The target is the addiction module toxin RelE.

Target sequence: MVTEWSIETYETSGGSKPVDEFIQKQQPKTIAKIIHHNILLRQYGNRLGMPHAKNLGSGLFELRIRGKEEIRIFYCFKQKTVFLLHAFKKQTRKTPQRELEVALKRIEELLT

Starting nanobody, numbered sequentially along the chain: EVQLVESGGGLVQAGGSLRLSCVASGIDISDDLMAWYRQPPGNERDWVATIVDEAIFYADSVKGRFTVSRDNAKNTLYLQMNSLEPEDTATYYCWDEDNGIWGQGTLVTVSS

All structures and outcomes here come from computed predictions, not from measurements of affinity.

With D32V/A35S/T50H, the modelled interface deteriorates. In the parent (the best design so far), CDR1 Asp32 only grazes target Lys29, while CDR1 Ala35 and CDR2 Thr50 graze target His36. The mutant cannot be placed reliably on RelE, and such light contacts do not explain why.

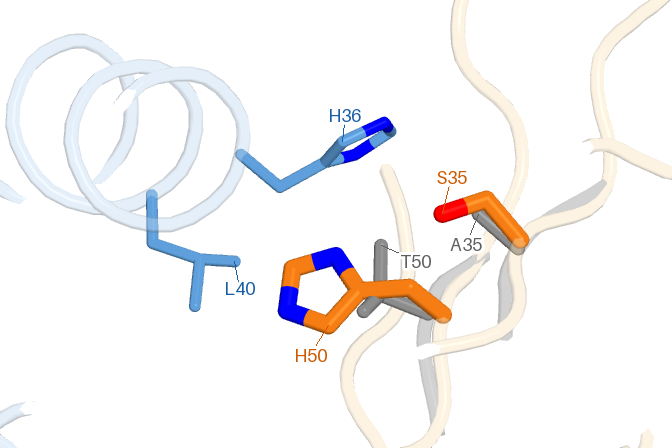
T50H and A35S overlaid on the parent's pose near target His36 and Leu40, with old side chains gray, new ones orange and target residues blue. Throughout, dashed lines are the polar contacts of just the one model drawn; only those that persist from model to model count as bonds in the text.

L33Q/E97Q also worsens the modelled interface. Binder Leu33 rests against target Lys33 and His36, and CDR3 Glu97 lies against target Ala32 and hydrogen-bonds to His36. The mutant's placement is uncertain, perhaps because it gives up both a nonpolar side chain and a charge beside this helix.

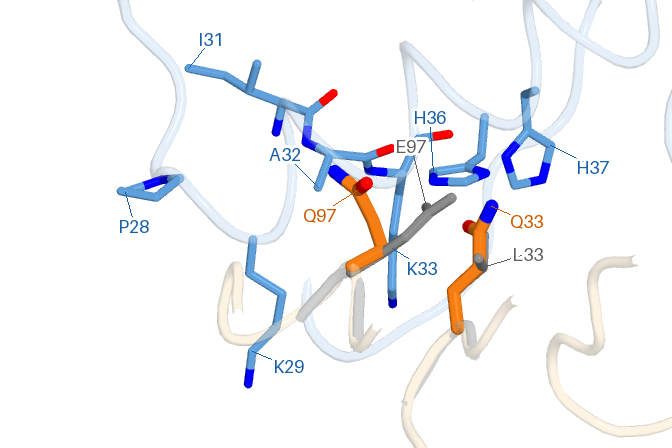
E97Q and L33Q overlaid on the parent's pose near target Ala32, Lys33 and His36.

The modelled interface deteriorates with L33I/D53Y. Isoleucine changes the branching of the side chain facing target Lys33 and His36, while tyrosine replaces a CDR2 acid that brushes target Arg66 and Gly67. No dependable pose emerges to show which matters.

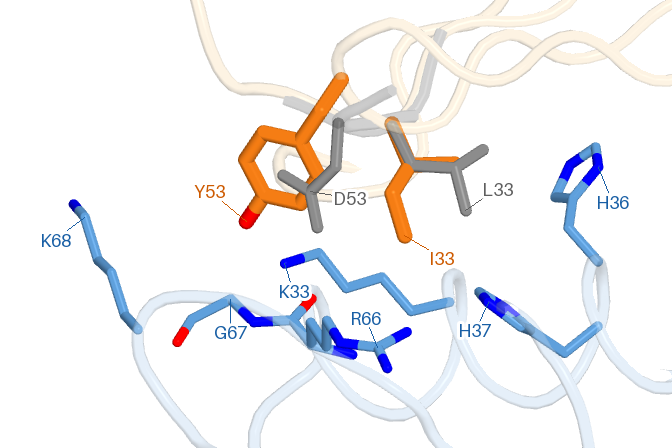
D53Y and L33I overlaid on the parent's pose near target Lys33, His36 and Arg66.

With F57Y/E97G/G100V, the modelled interface improves greatly, and this mutant becomes the parent. In CDR2, Phe57 lay against target Leu40 and His52; Tyr57 meets target Tyr44, Leu48 and His52 and hydrogen-bonds to the Gly49 backbone, presumably through its added hydroxyl. In CDR3, Gly97 gives up the glutamate's contacts, while Val100 settles against target Lys29 and Lys33, where glycine had no lasting contact. The hydrocarbon stems of lysines can suit such a small nonpolar group.

The binder also shifts. Its Asp31 backbone bonds to target Arg66 and its Val52 meets target Pro51, although its Lys63 approaches the like charge of target Arg47. Binder Leu33 leaves target Lys33 and His36, and binder Asp98 leaves target Lys29. No single substitution can take the credit.

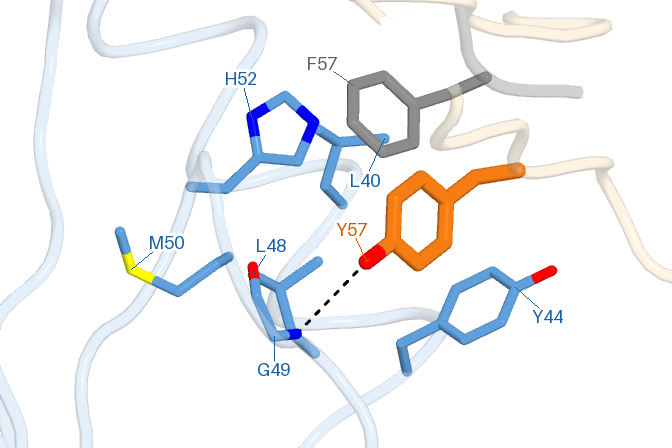
F57Y among target Leu40, Tyr44, Leu48, Gly49 and His52.

D28T/D53E/V100D makes the modelled interface deteriorate sharply, leaving no reliable pose. Binder Asp28 has no persistent contact and Asp53 only skims target Pro51, so suspicion falls on losing Val100. An acid might seem suited to target Lys29 and Lys33, but it may replace valine's packing poorly.

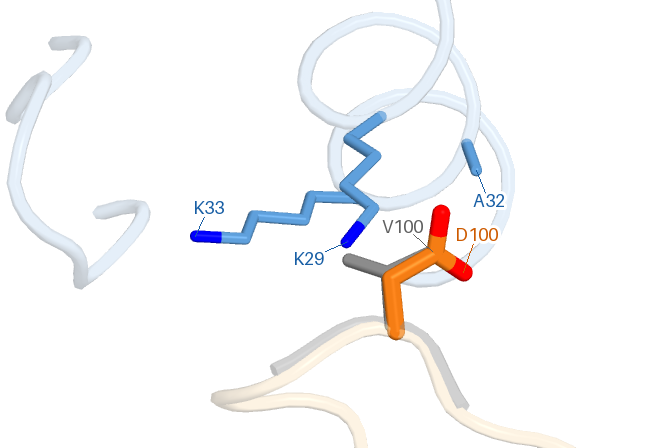
V100D overlaid on the parent's pose near target Lys29, Ala32 and Lys33.

A large deterioration of the modelled interface follows L33F/D53E/Y57F. Binder residue 57 loses the hydroxyl that probably bonds to target Gly49, and a bulkier ring replaces binder Leu33, which now lies against target His52. Either could matter, but the mutant's position is too uncertain to tell.

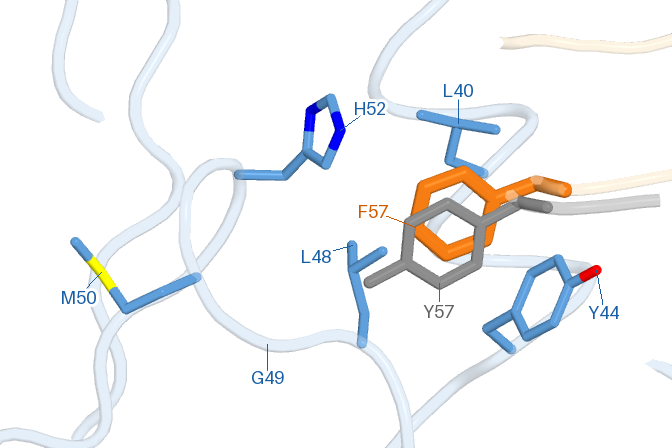
Y57F beside target Tyr44, Leu48, Gly49 and His52.

With D31T/T50R/N99D, the modelled interface is much poorer and the pose unresolved. The parent's Thr50 sits against target His36 and hydrogen-bonds to it, a spot where arginine may be too long. Binder Asp31 and Asn99 make backbone hydrogen bonds with target Arg66 and Lys29, respectively, which should depend less directly on their side chains.

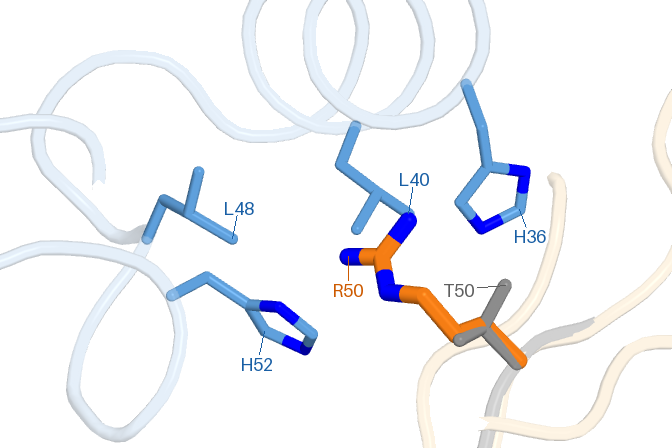
T50R overlaid on the parent's pose near target His36, Leu40 and His52.

The modelled interface deteriorates markedly with G97L/D98E/N99D. Binder Leu97 gains packing on target His36, as does binder Trp95 on target Ala32. However, the parent's Asp98 makes a salt bridge with target Arg66 and a backbone hydrogen bond with Lys33, whereas Glu98 hardly reaches either. The backbone bonds of binder residues 31 and 99 also disappear. Keeping the charge at 98 is apparently not enough when the loop's fit changes.

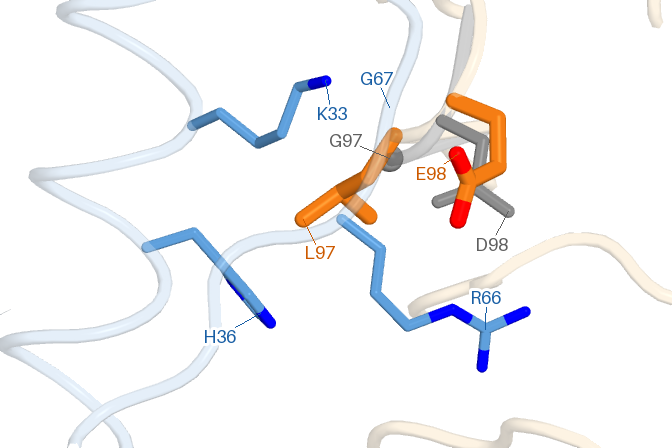
D98E and G97L beside target Lys33, His36 and Arg66.

D31Q/A35H/V100E severely degrades the modelled interface, and no clear pose remains. An acid again replaces the valine against target Lys29 and Lys33, while binder His35 may crowd target His36. The residue bonding to target Arg66 changes too, so the cause is unsettled.

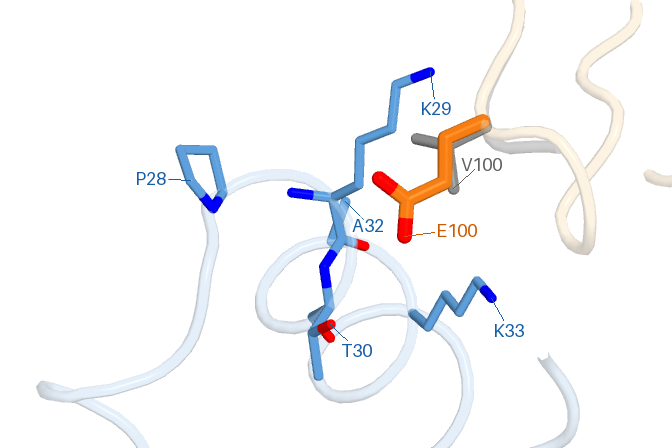
V100E overlaid on the parent's pose near target Lys29 and Lys33.

For G97F/D98P, the modelled interface deteriorates heavily, without a trustworthy pose. Proline removes the binder's salt bridge to target Arg66 and restricts the backbone, while phenylalanine replaces a flexible glycine. Together they probably disturb the shape of CDR3.

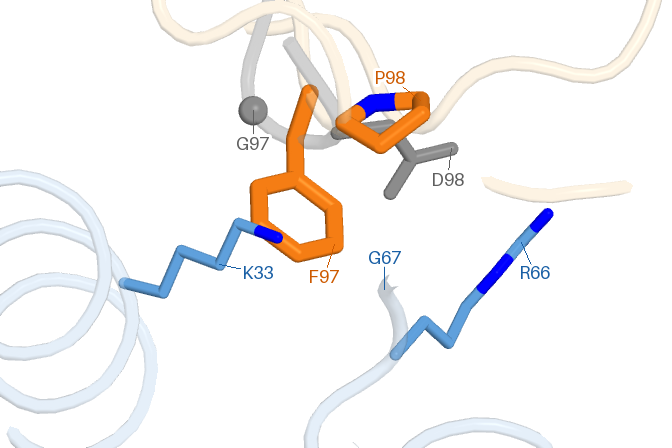
G97F and D98P overlaid on the parent's pose near target Lys33 and Arg66.

A35V/Y57N/G97K leaves the modelled interface far worse and the binder's placement in doubt. Asparagine lacks the ring that binder Tyr57 sets against target Tyr44, Leu48 and His52, and binder Lys97 would put a positive charge near target Lys33. Both are plausible costs.

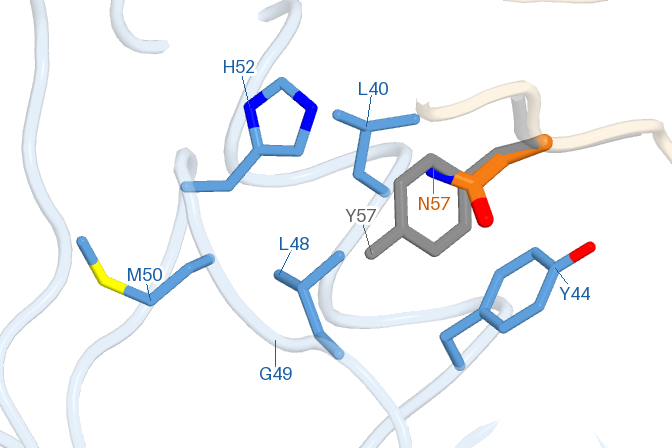
Y57N overlaid on the parent's pose near target Tyr44, Leu48 and His52.

The modelled interface deteriorates steeply with A55V/G97D/V100A, which yields no settled pose. Binder Ala55 is only lightly engaged in the parent. Ala100 offers target Lys29 and Lys33 less surface than valine, and Asp97 may restrict CDR3, though these effects cannot be separated.

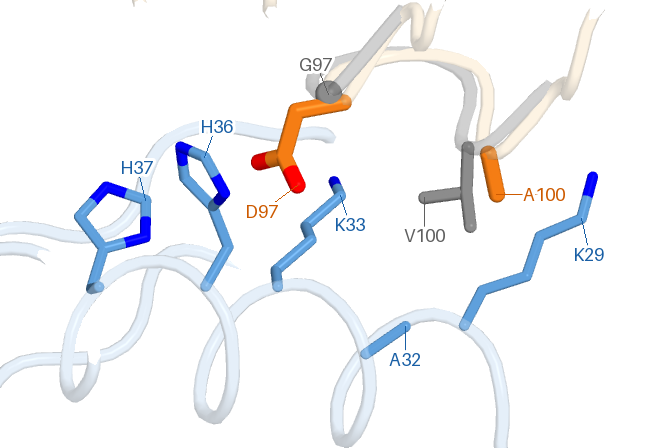
V100A and G97D overlaid on the parent's pose near target Lys29, Lys33 and His36.

With D28T/A55V, the modelled interface improves, and both substitutions pass into the parent. Where CDR2 Ala55 only brushed target Met50 and Pro51, the larger valine packs against the proline ring, and framework Trp47 gains contact with target Tyr44. Binder residue 28 makes no lasting contact in either form, so added nonpolar packing at 55 is the likelier explanation.

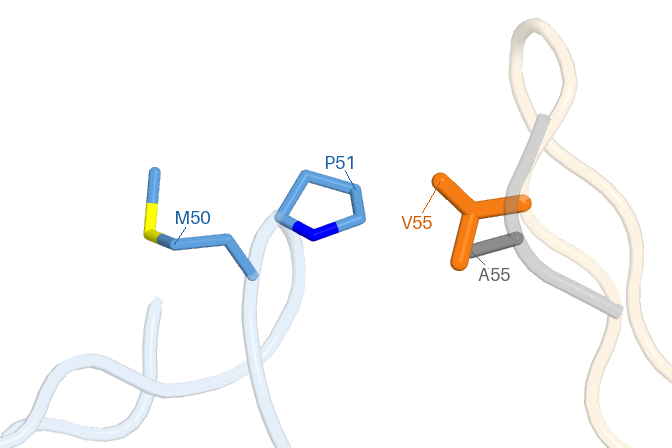
A55V beside target Met50 and Pro51.

A35T/T50Y/V100Q brings a large deterioration in the modelled interface, with no credible pose. A bulky ring replaces the small binder threonine bonded to target His36, and a polar amide replaces the valine against target Lys29 and Lys33. Both contacts may suffer.

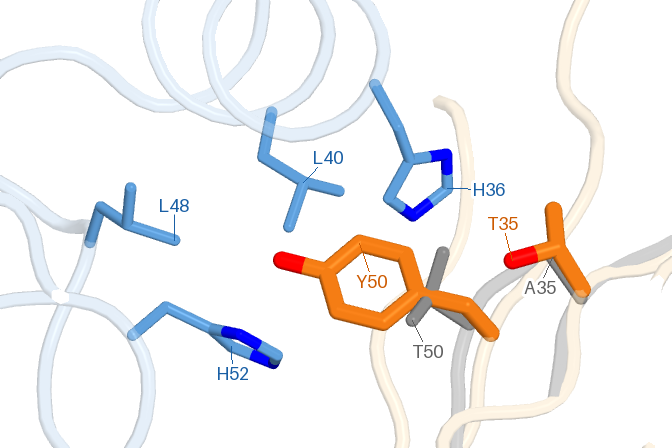
T50Y and A35T overlaid on the parent's pose near target His36, Leu40 and His52.

Under A59N/N99W, the modelled interface deteriorates. Binder Asn59 still just skims target Gln43, and Trp99 keeps the backbone bond with target Lys29. The cost seems indirect: binder Asp31 and Asp98 lose their backbone bonds, and Asp98 its packing on target Arg66. New salt bridges, from binder Asp53 to target Arg66 and binder Asp60 to target Arg47, do not compensate.

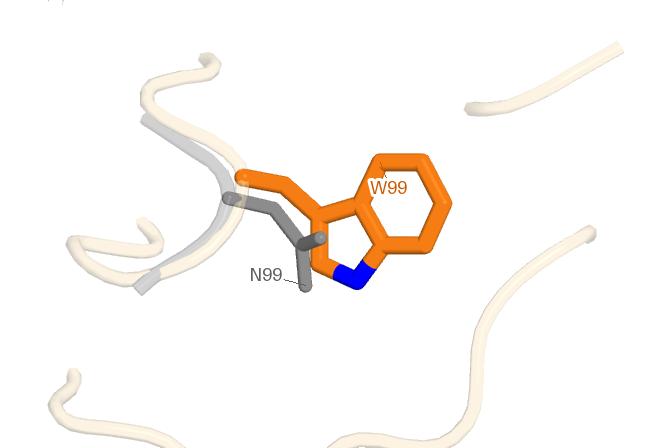
N99W, with no target residue near enough to be drawn.

The modelled interface worsens greatly with V55Y/G97R/D98Y, and the pose becomes uncertain. CDR3 loses the acid paired with target Arg66 and gains a positive charge near target Lys33, probably a poor match for this basic patch. The valine against target Pro51 is replaced as well.

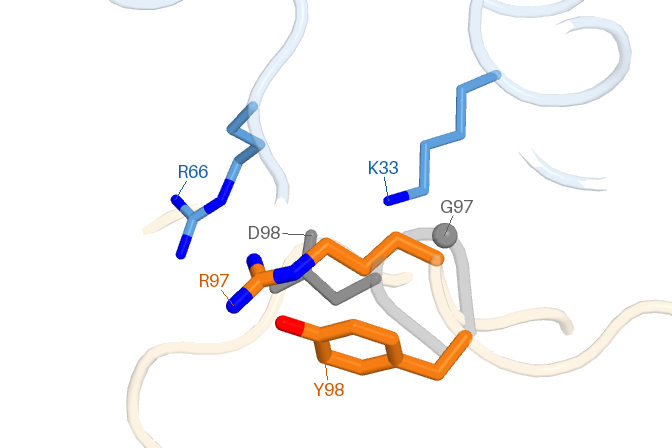
D98Y and G97R overlaid on the parent's pose near target Lys33 and Arg66.

With L33S/T50L/V100S, the modelled interface deteriorates sharply and the binder cannot be placed with confidence. The serines likely supply too little packing, at 33 against target His52 and Arg66 and at 100 against target Lys29 and Lys33. Leucine's side chain also cannot hydrogen-bond to target His36.

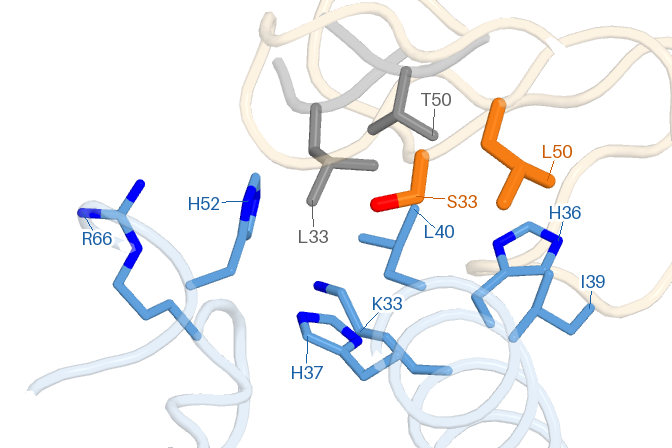
T50L and L33S near target Lys33, His36, His52 and Arg66.

T50V/V55I makes the modelled interface deteriorate. Binder Ile55 still lies against target Pro51, but Val50, similar to threonine in size and lacking its hydroxyl, loses the bond to target His36 and only grazes it. The pose shifts: binder Leu33 moves onto target Ala32, Lys33 and His36, while binder Tyr37 loses packing on target His36 and Ile39, and binder Asp31 its bond to target Arg66. This suggests that the hydroxyl helps position the binder.

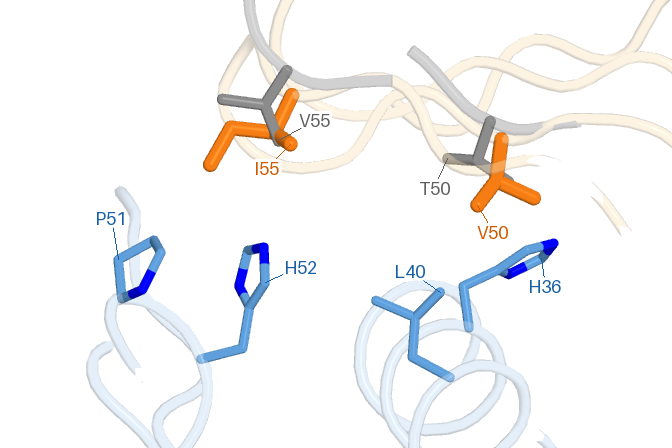
T50V and V55I near target His36, Leu40 and Pro51, with the parent overlaid on the mutant's pose.

For V55A/G97F, the modelled interface deteriorates greatly. Binder Ala55 loses contact with target Pro51. Phe97 does pack against target Lys33 and His37, but binder Asp98 stops packing on target Arg66 and binder Asn99 loses its backbone bond with target Lys29. As with Leu97, new contact here comes with losses further along CDR3.

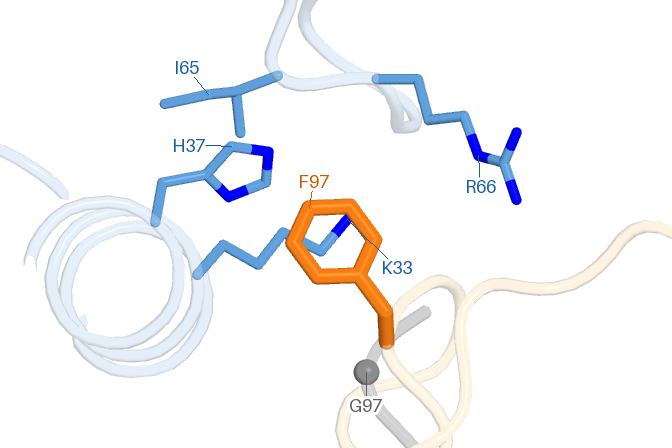
G97F beside target Lys33, His37 and Arg66.

The best design carries D28T/A55V/F57Y/E97G/G100V, and its confidently modelled interface is far better than the starting one.

Final sequence: EVQLVESGGGLVQAGGSLRLSCVASGITISDDLMAWYRQPPGNERDWVATIVDEVIYYADSVKGRFTVSRDNAKNTLYLQMNSLEPEDTATYYCWDGDNVIWGQGTLVTVSS

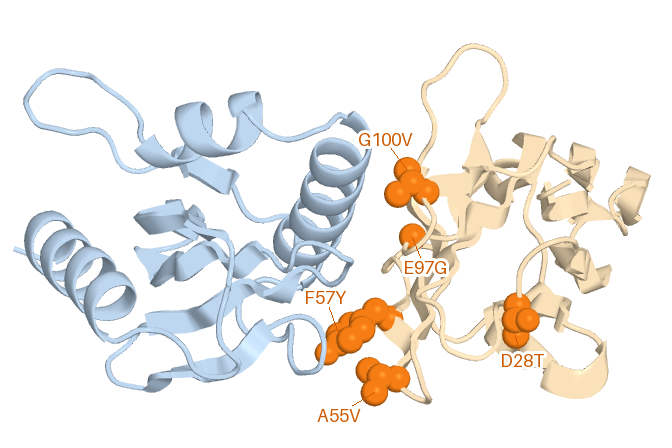
The final complex, with the target pale blue, the binder pale orange and side chains that differ from the start as orange spheres.

The predictions favor a binder that covers RelE's His36 helix and the neighboring loops together. Binder Tyr37, Thr50 and Trp95 surround target His36, with a small hydroxyl-bearing side chain preferred at 50, and binder Trp47 covers target Ile39, Leu40, Gln43 and Tyr44. In CDR2, they favor tyrosine at 57, offering both a ring and a hydrogen bond to target Gly49, and valines at 52 and 55 against target Pro51. In CDR3, they favor glycine at 97, aspartate at 98 for target Arg66, and nonpolar valine at 100 against target Lys29 and Lys33. Binder Leu33 and the backbone bonds of binder residues 31, 58, 98 and 99 complete the interface.

They disfavor bulk or loss of the hydroxyl at binder position 50, replacing Tyr57, Gly97 or Asp98, and acidic, polar or smaller residues at 100. Every mutant combines substitutions, so these preferences are inferences, but added contacts repeatedly fail to make up for disturbing the fit of CDR3.